Designing a minibinder for a thiol-disulfide isomerase/thioredoxin

The binder covers a loop-rich surface on its target, a thiol-disulfide isomerase/thioredoxin from Gammaproteobacteria. There, a tryptophan, prolines and exposed backbone lie among charged side chains. Nothing here is measured in a lab: structures are predicted, and each effect is judged by a computed score for the interface.

Target sequence: MRRQSLTRWLFWPGLLLIALSASAQSPELPAGIIKHDPYPAPPLALRDLDGEPYALKNQRGAPVFVHFWASWCGPCREEMPAIQRMWDTLEEEGLKIALVNTAEDEDTVFSFLAAHAPTIRPLMDRDGQVTEGWEPRGLPATYLVDAQGQVQYQAIGGRPWDEPAYLDFLRSLIKAP

Starting binder: DDDDIEVEFDIDDDNKDFFEFKGKKDDDDDEEFEKLRKKNLRKIILKYKELYEEHQAKKKRRQ

The two are predicted to dock like this:
Amino acid sequence: MRRQSLTRWLFWPGLLLIALSASAQSPELPAGIIKHDPYPAPPLALRDLDGEPYALKNQRGAPVFVHFWASWCGPCREEMPAIQRMWDTLEEEGLKIALVNTAEDEDTVFSFLAAHAPTIRPLMDRDGQVTEGWEPRGLPATYLVDAQGQVQYQAIGGRPWDEPAYLDFLRSLIKAP
Amino acid sequence: DDDDIEVEFDIDDDNKDFFEFKGKKDDDDDEEFEKLRKKNLRKIILKYKELYEEHQAKKKRRQ
């Protein structure tokens, strides 16, 4: 009497291909852009030329282009039209701006920006205390603050902000989760 | 009076991308100026503003 032996089928577990999605590497930074280990943005609470209050802590949910300048600063003057053109492009895409004038009067700031960046409302650091708290080594100084209020990048000096490499960099901050 | 912070300001050669806050060259210790800058940045900024306004006033008189 032959007993039937059950044929054991070896199920090969399907090869689990763990697709290591290469994390998208950060794009190369444009010239003059410095990556930081993230740190909390220093306090920034000022009034604009019309006396309307602004506080950086109320700007969560989008990146903020924080920019310190003065009209006596040659490179600050030279770059301002590029900042206006960058703003014309990126405001509607979700970039926020804090254009901080360092310790100048309203007439000086109004006259300068009317000529060079007429749609950007400046923030007035009349006593220089906000600028001092951010501790720039010179002007212009740009800090790129993320949607959570962390400084992620800095630009030391003037940049051609309206050029494609800089616009694409700033767009990457807008799209970041 | 040495209470005023002395700064380097070359208005006519400043075509650089960056206006760096610098003390005069007699300060060989950049760390000393860094400490002054951190404690007195407002005074440094106001000094640059003053120097620029004086330069602009002189320029207008020659026109």

Residues numbered up to 63 here are the binder's, and higher numbers are the target's. Initially, a binder loop runs along target R137 to L139, while a binder helix reaches E132 and W72. Each step mutates the baseline, the best design so far.

1. What do K16→M, D17→L, F18→L and L46→F do together? The modelled interaction gets stronger, and this becomes the baseline. The pose shifts: L17 gives up aspartate's salt bridge to target R159, lies against W72 and C73, and takes over F19's backbone hydrogen bond to L139, while F19 now pairs with R137. M16 covers G138, L139 and G157 as F18 did, leaving L18 at the margin, and F46 meets A103 and D127. Better nonpolar coverage may explain the gain, though no mutation is isolated.

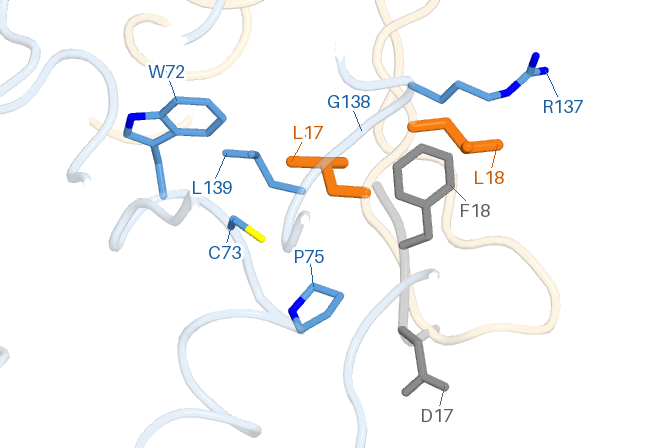
D17→L and F18→L near target W72, C73 and L139, with the old binder overlaid on the new pose (old side chains gray, new orange, target blue). The close-ups each come from a single predicted structure, whose polar contacts are dashed; the text goes by what most predictions agree on, which may be fewer bonds.

2. How do N15→V, F19→N and K49→D fare? They are predicted to destabilize the complex greatly. No reliable pose emerges, so only the baseline offers clues: F19 spans target W72 and P136 to L139, a patch that small, polar asparagine probably cannot fill.

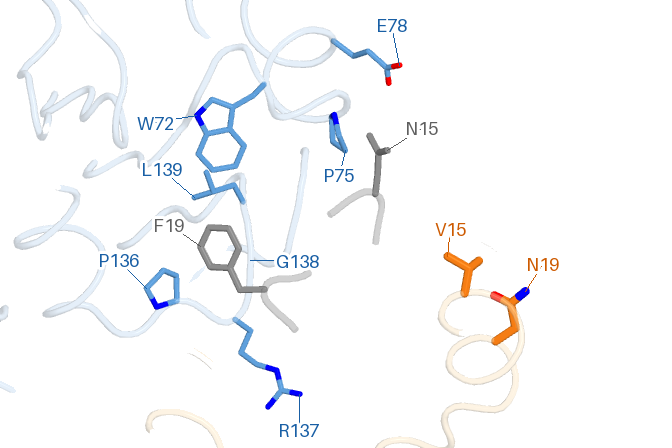
F19→N and N15→V on the earlier pose, near target W72, P75 and R137.

3. What follows from F46→M and K49→I? The variant is far inferior by the score, and its placement is uncertain. Isoleucine cannot make K49's hydrogen bond to the target's A103 backbone, and methionine may cover A103 and D127 less well than a flat ring.

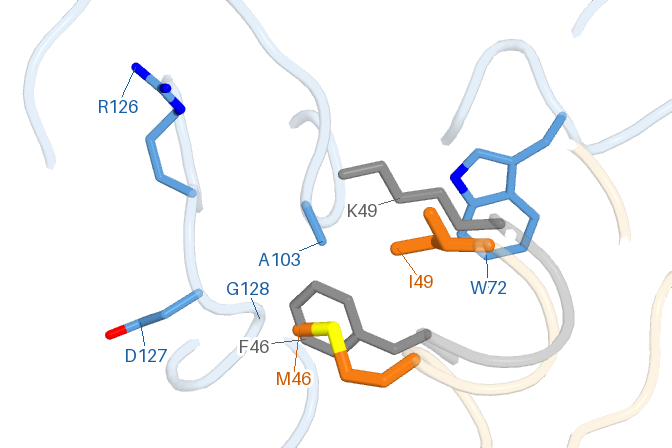
K49→I and F46→M beside target W72, A103 and D127.

4. What about L18→M, E34→W and Y52→E? The modelled interaction weakens. M18 gains contact with target R137, W34 only grazes it as E34 does, and F19 loses P136. E52 still touches W72, but a carboxylate is probably a poorer partner for tryptophan than an aromatic ring.

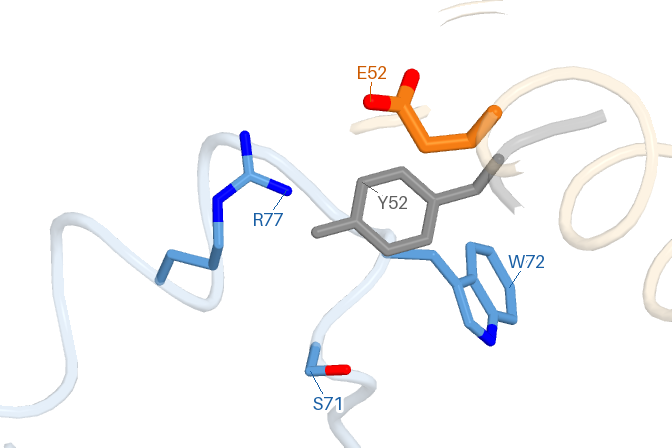
Y52→E beside target S71, W72 and R77.

5. Where do I11→M, L18→I, R37→F and K38→Q lead? The result is inferior by the score. Position 11 leaves target P75, F37 lacks arginine's hydrogen bond to the P136 backbone, and neutral Q38 loses the salt bridge to E135. An E34 salt bridge to R137 apparently does not compensate.

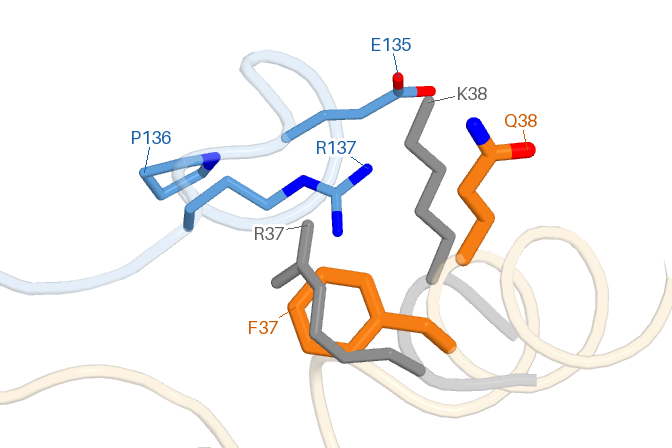
R37→F and K38→Q near target E135, P136 and R137.

6. What happens with L17→H and F19→Y? The modelled interaction gets much weaker, with no dependable pose. Both original side chains rest on target W72 while their backbones bond to L139 and R137, so this spot may tolerate added polar groups poorly.

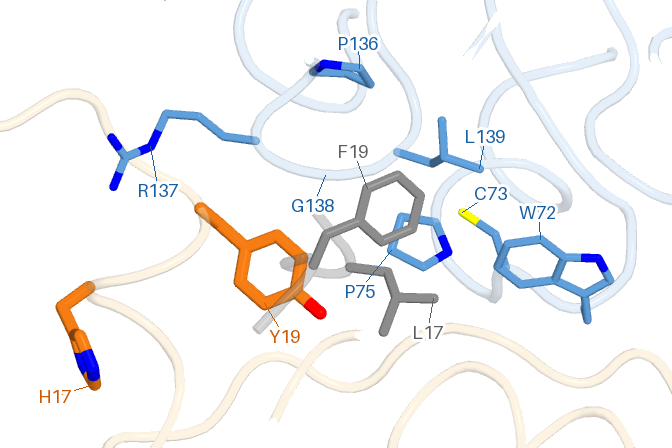
F19→Y and L17→H on the earlier pose, near target W72, C73 and L139.

7. How do N15→H, L41→H and K49→Y compare? They are far inferior by the score, and the binder cannot be placed reliably. In the baseline, N15 touches target P75, L41 meets E132 and E135, and K49 bonds to A103. Rigid rings may fit some of these sites poorly.

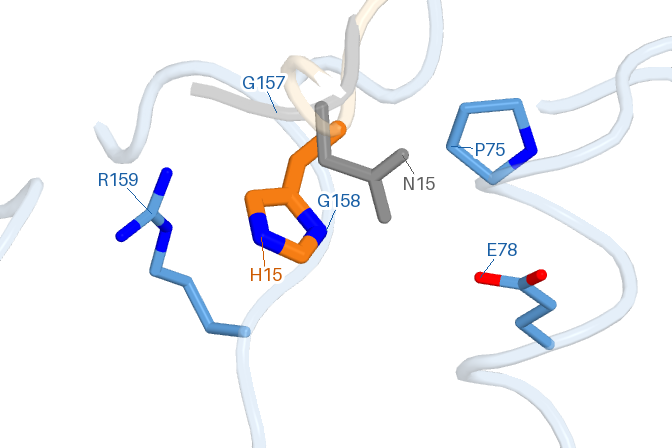
N15→H near target P75, E78 and G158.

8. What comes of D14→H, L17→F, E34→G and Y52→H? A large destabilization is predicted, leaving the pose unresolved. Phenylalanine may crowd L17's site at target W72 and C73, and glycine may loosen the helix. D14's contact with I156 and Y52's with W72 could also suffer.

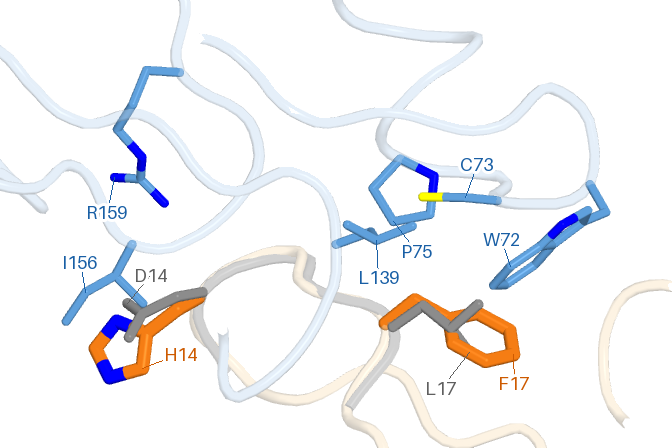
L17→F and D14→H near target W72, C73, I156 and R159.

9. What do L18→Q, L41→R, K49→Y and Y52→T change? By the score, almost nothing, so the baseline stays. In a shifted pose, Y49 bonds to the backbone of target R126 instead of A103, and T52 trades W72 for a hydrogen bond to E104. Binder F9 reaches W72 as F19 leaves it, so gains may offset losses.

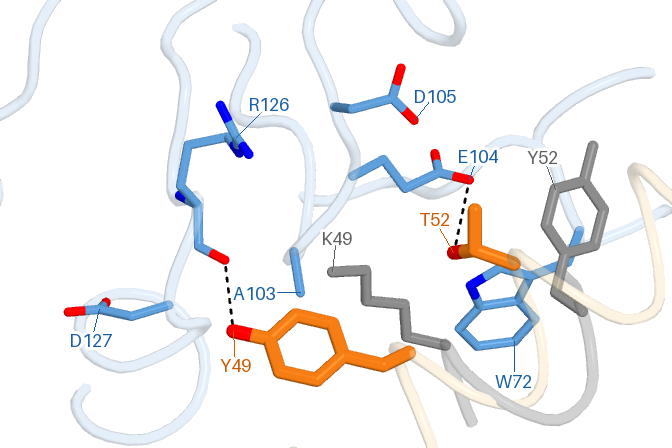
Y52→T and K49→Y near target W72, E104 and R126, with the old binder overlaid on the new pose.

10. How does the design respond to N15→L, F19→R, R42→K and K49→S? Its modelled interaction weakens sharply, and no trustworthy pose remains. Arginine brings charge to F19's largely nonpolar site, while the shorter K42 and S49 may miss the backbones of target D127 and A103.

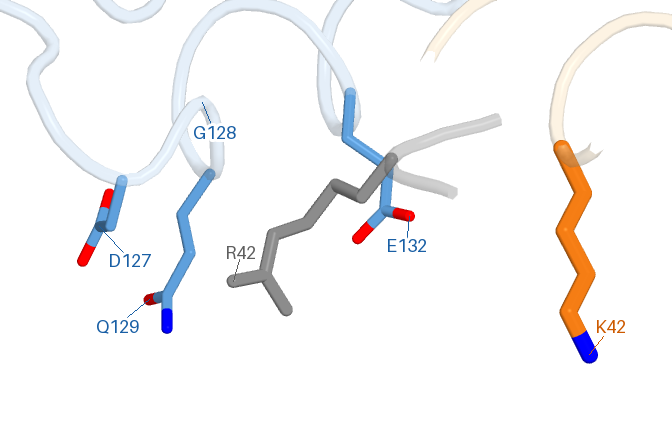
R42→K on the earlier pose, near target D127, Q129 and E132.

11. What is the effect of M16→N, L41→V, R42→N and K49→L? They are predicted to destabilize the complex severely. The new contacts are uncertain, but shorter side chains plausibly lose M16's fit against target G138, L139 and G157, and R42's reach to D127.

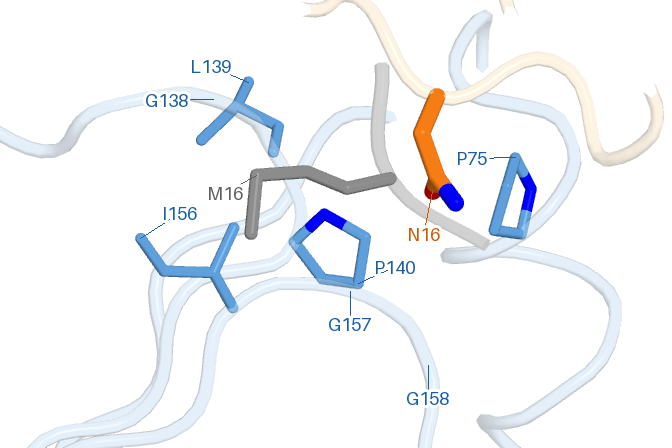
M16→N beside target G138, L139 and G157.

12. What about L17→I, R37→L, R42→L and K49→R? This set is far inferior by the score and yields no convincing pose. Leucines cannot replace the arginines' hydrogen bonds to the target backbone at P136 and D127, and isoleucine's branching may fit poorly beside W72.

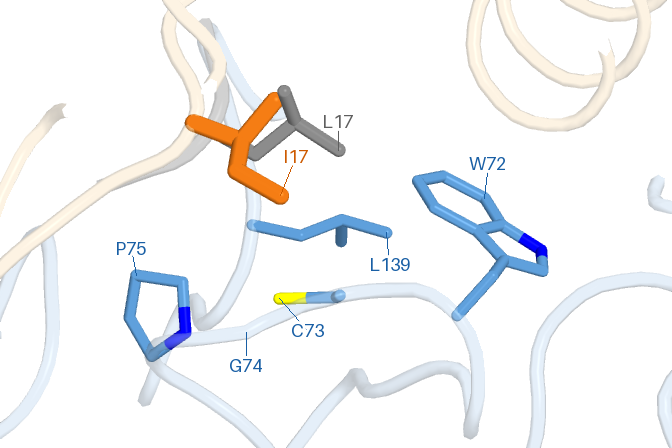
L17→I near target W72, C73 and L139.

13. How do D14→N, L18→I, L36→K and K60→R fare? The modelled interaction is about as strong, and the baseline is kept. N14 retains target I156 and R159 and adds a backbone bond to G158. I18 stays marginal, while positions 36 and 60 make no lasting contact. This suggests that L18→I is not the main problem in step 5.

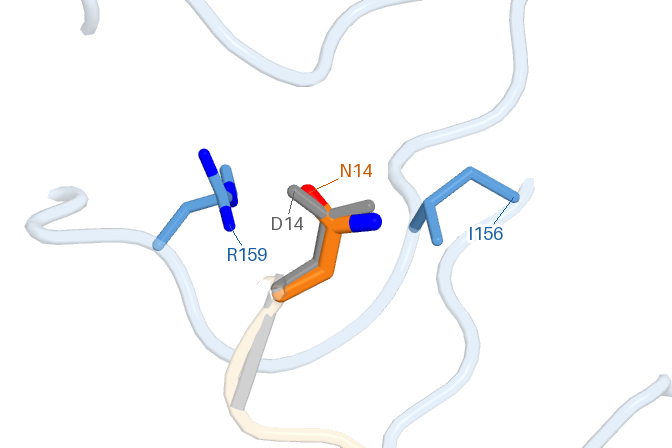
D14→N beside target I156 and R159.

14. What happens with F21→L and H55→A? The pair is predicted to stabilize the complex and is carried forward. Neither position steadily touches the target before or after. M16 gains contact with target R137, but the contacts do not clearly explain the improvement.

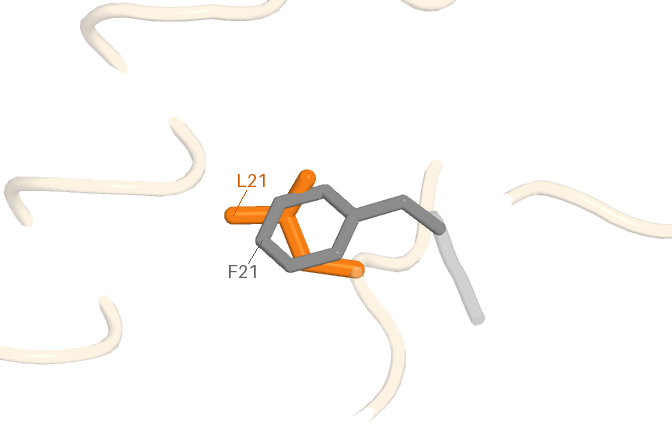
F21→L, with no target residue close enough to draw.

15. Where do E20→K, I44→M and Q56→E lead? The variant is superior by the score and becomes the baseline. E20's salt bridge to target R137 disappears, L18 replaces M16 against R137, and hydrogen bonds from R37 to P136 and R42 to E132 are lost. None of the new side chains steadily contacts the target, so the cause is unclear.

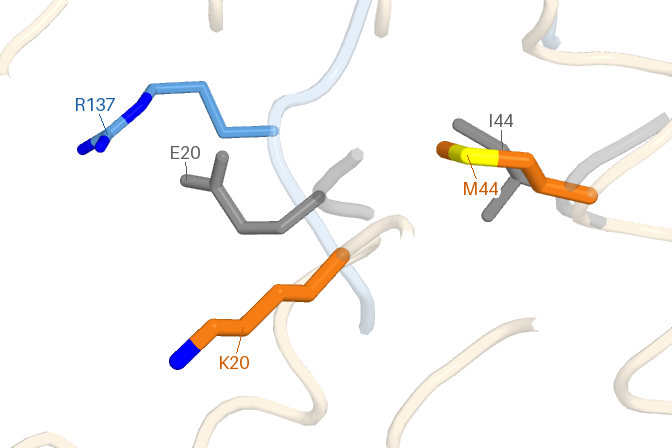
E20→K and I44→M, shown with target R137.

16. What comes of I11→P, N15→G and E56→M? The modelled interaction gets weaker. Positions 11 and 15 both leave target P75, although G15 keeps its backbone bond to G158. D14 loses I156, G158 and its salt bridge to R159. The loop probably sits less snugly, even though R37 and R42 regain their hydrogen bonds.

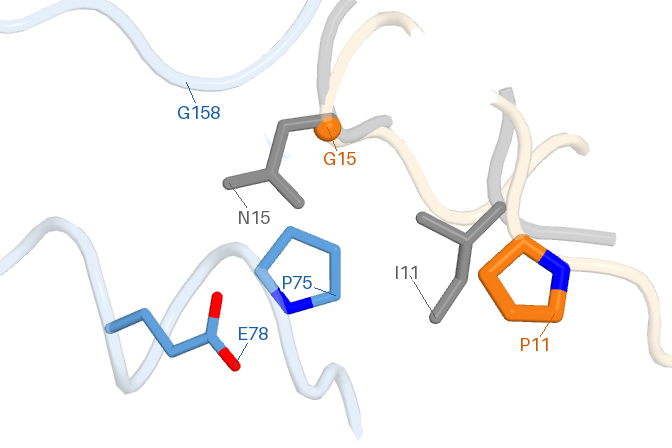
N15→G and I11→P near target P75, E78 and G158.

The best design comes from step 15. It combines the mutations of steps 1, 14 and 15, is far superior to the start by the score, and has a confidently predicted interface.

Final binder: DDDDIEVEFDIDDDNMLLFKLKGKKDDDDDEEFEKLRKKNLRKMIFKYKELYEEAEAKKKRRQ

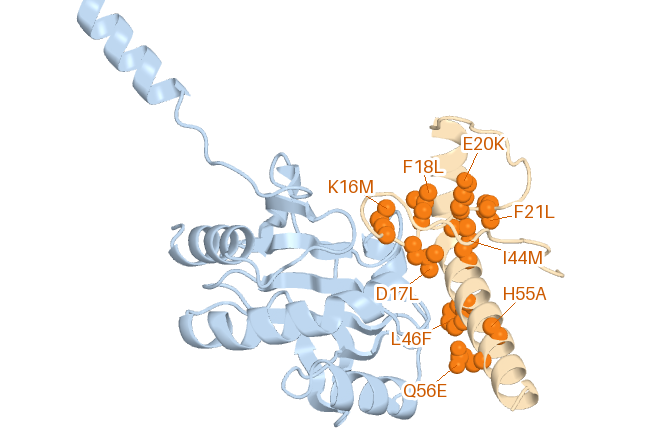
The final complex, with the target pale blue, the binder pale orange and side chains that differ from the start as orange spheres.

Against this target, the predictions favor a binder loop whose backbone pairs with G158, L139 and R137. Nonpolar M16 covers G138, L139 and G157, L17 and F19 lie against W72, and I11 and N15 meet P75. On the helix, they favor hydrophobic or aromatic I45, Y48 and Y52 around W72, F46 against A103, and K38 opposite E135. Long hydrogen-bond donors at 42 and 49 reach the target's backbone, with tyrosine tolerated at 49 in one combination.

The predictions disfavor polar replacements at 16, 17 and 19, reshaping L17, shortening R42 and uncovering P75, although each warning rests on mutations made in groups. They also favor some changes away from the interface, even where no contact explains the gain.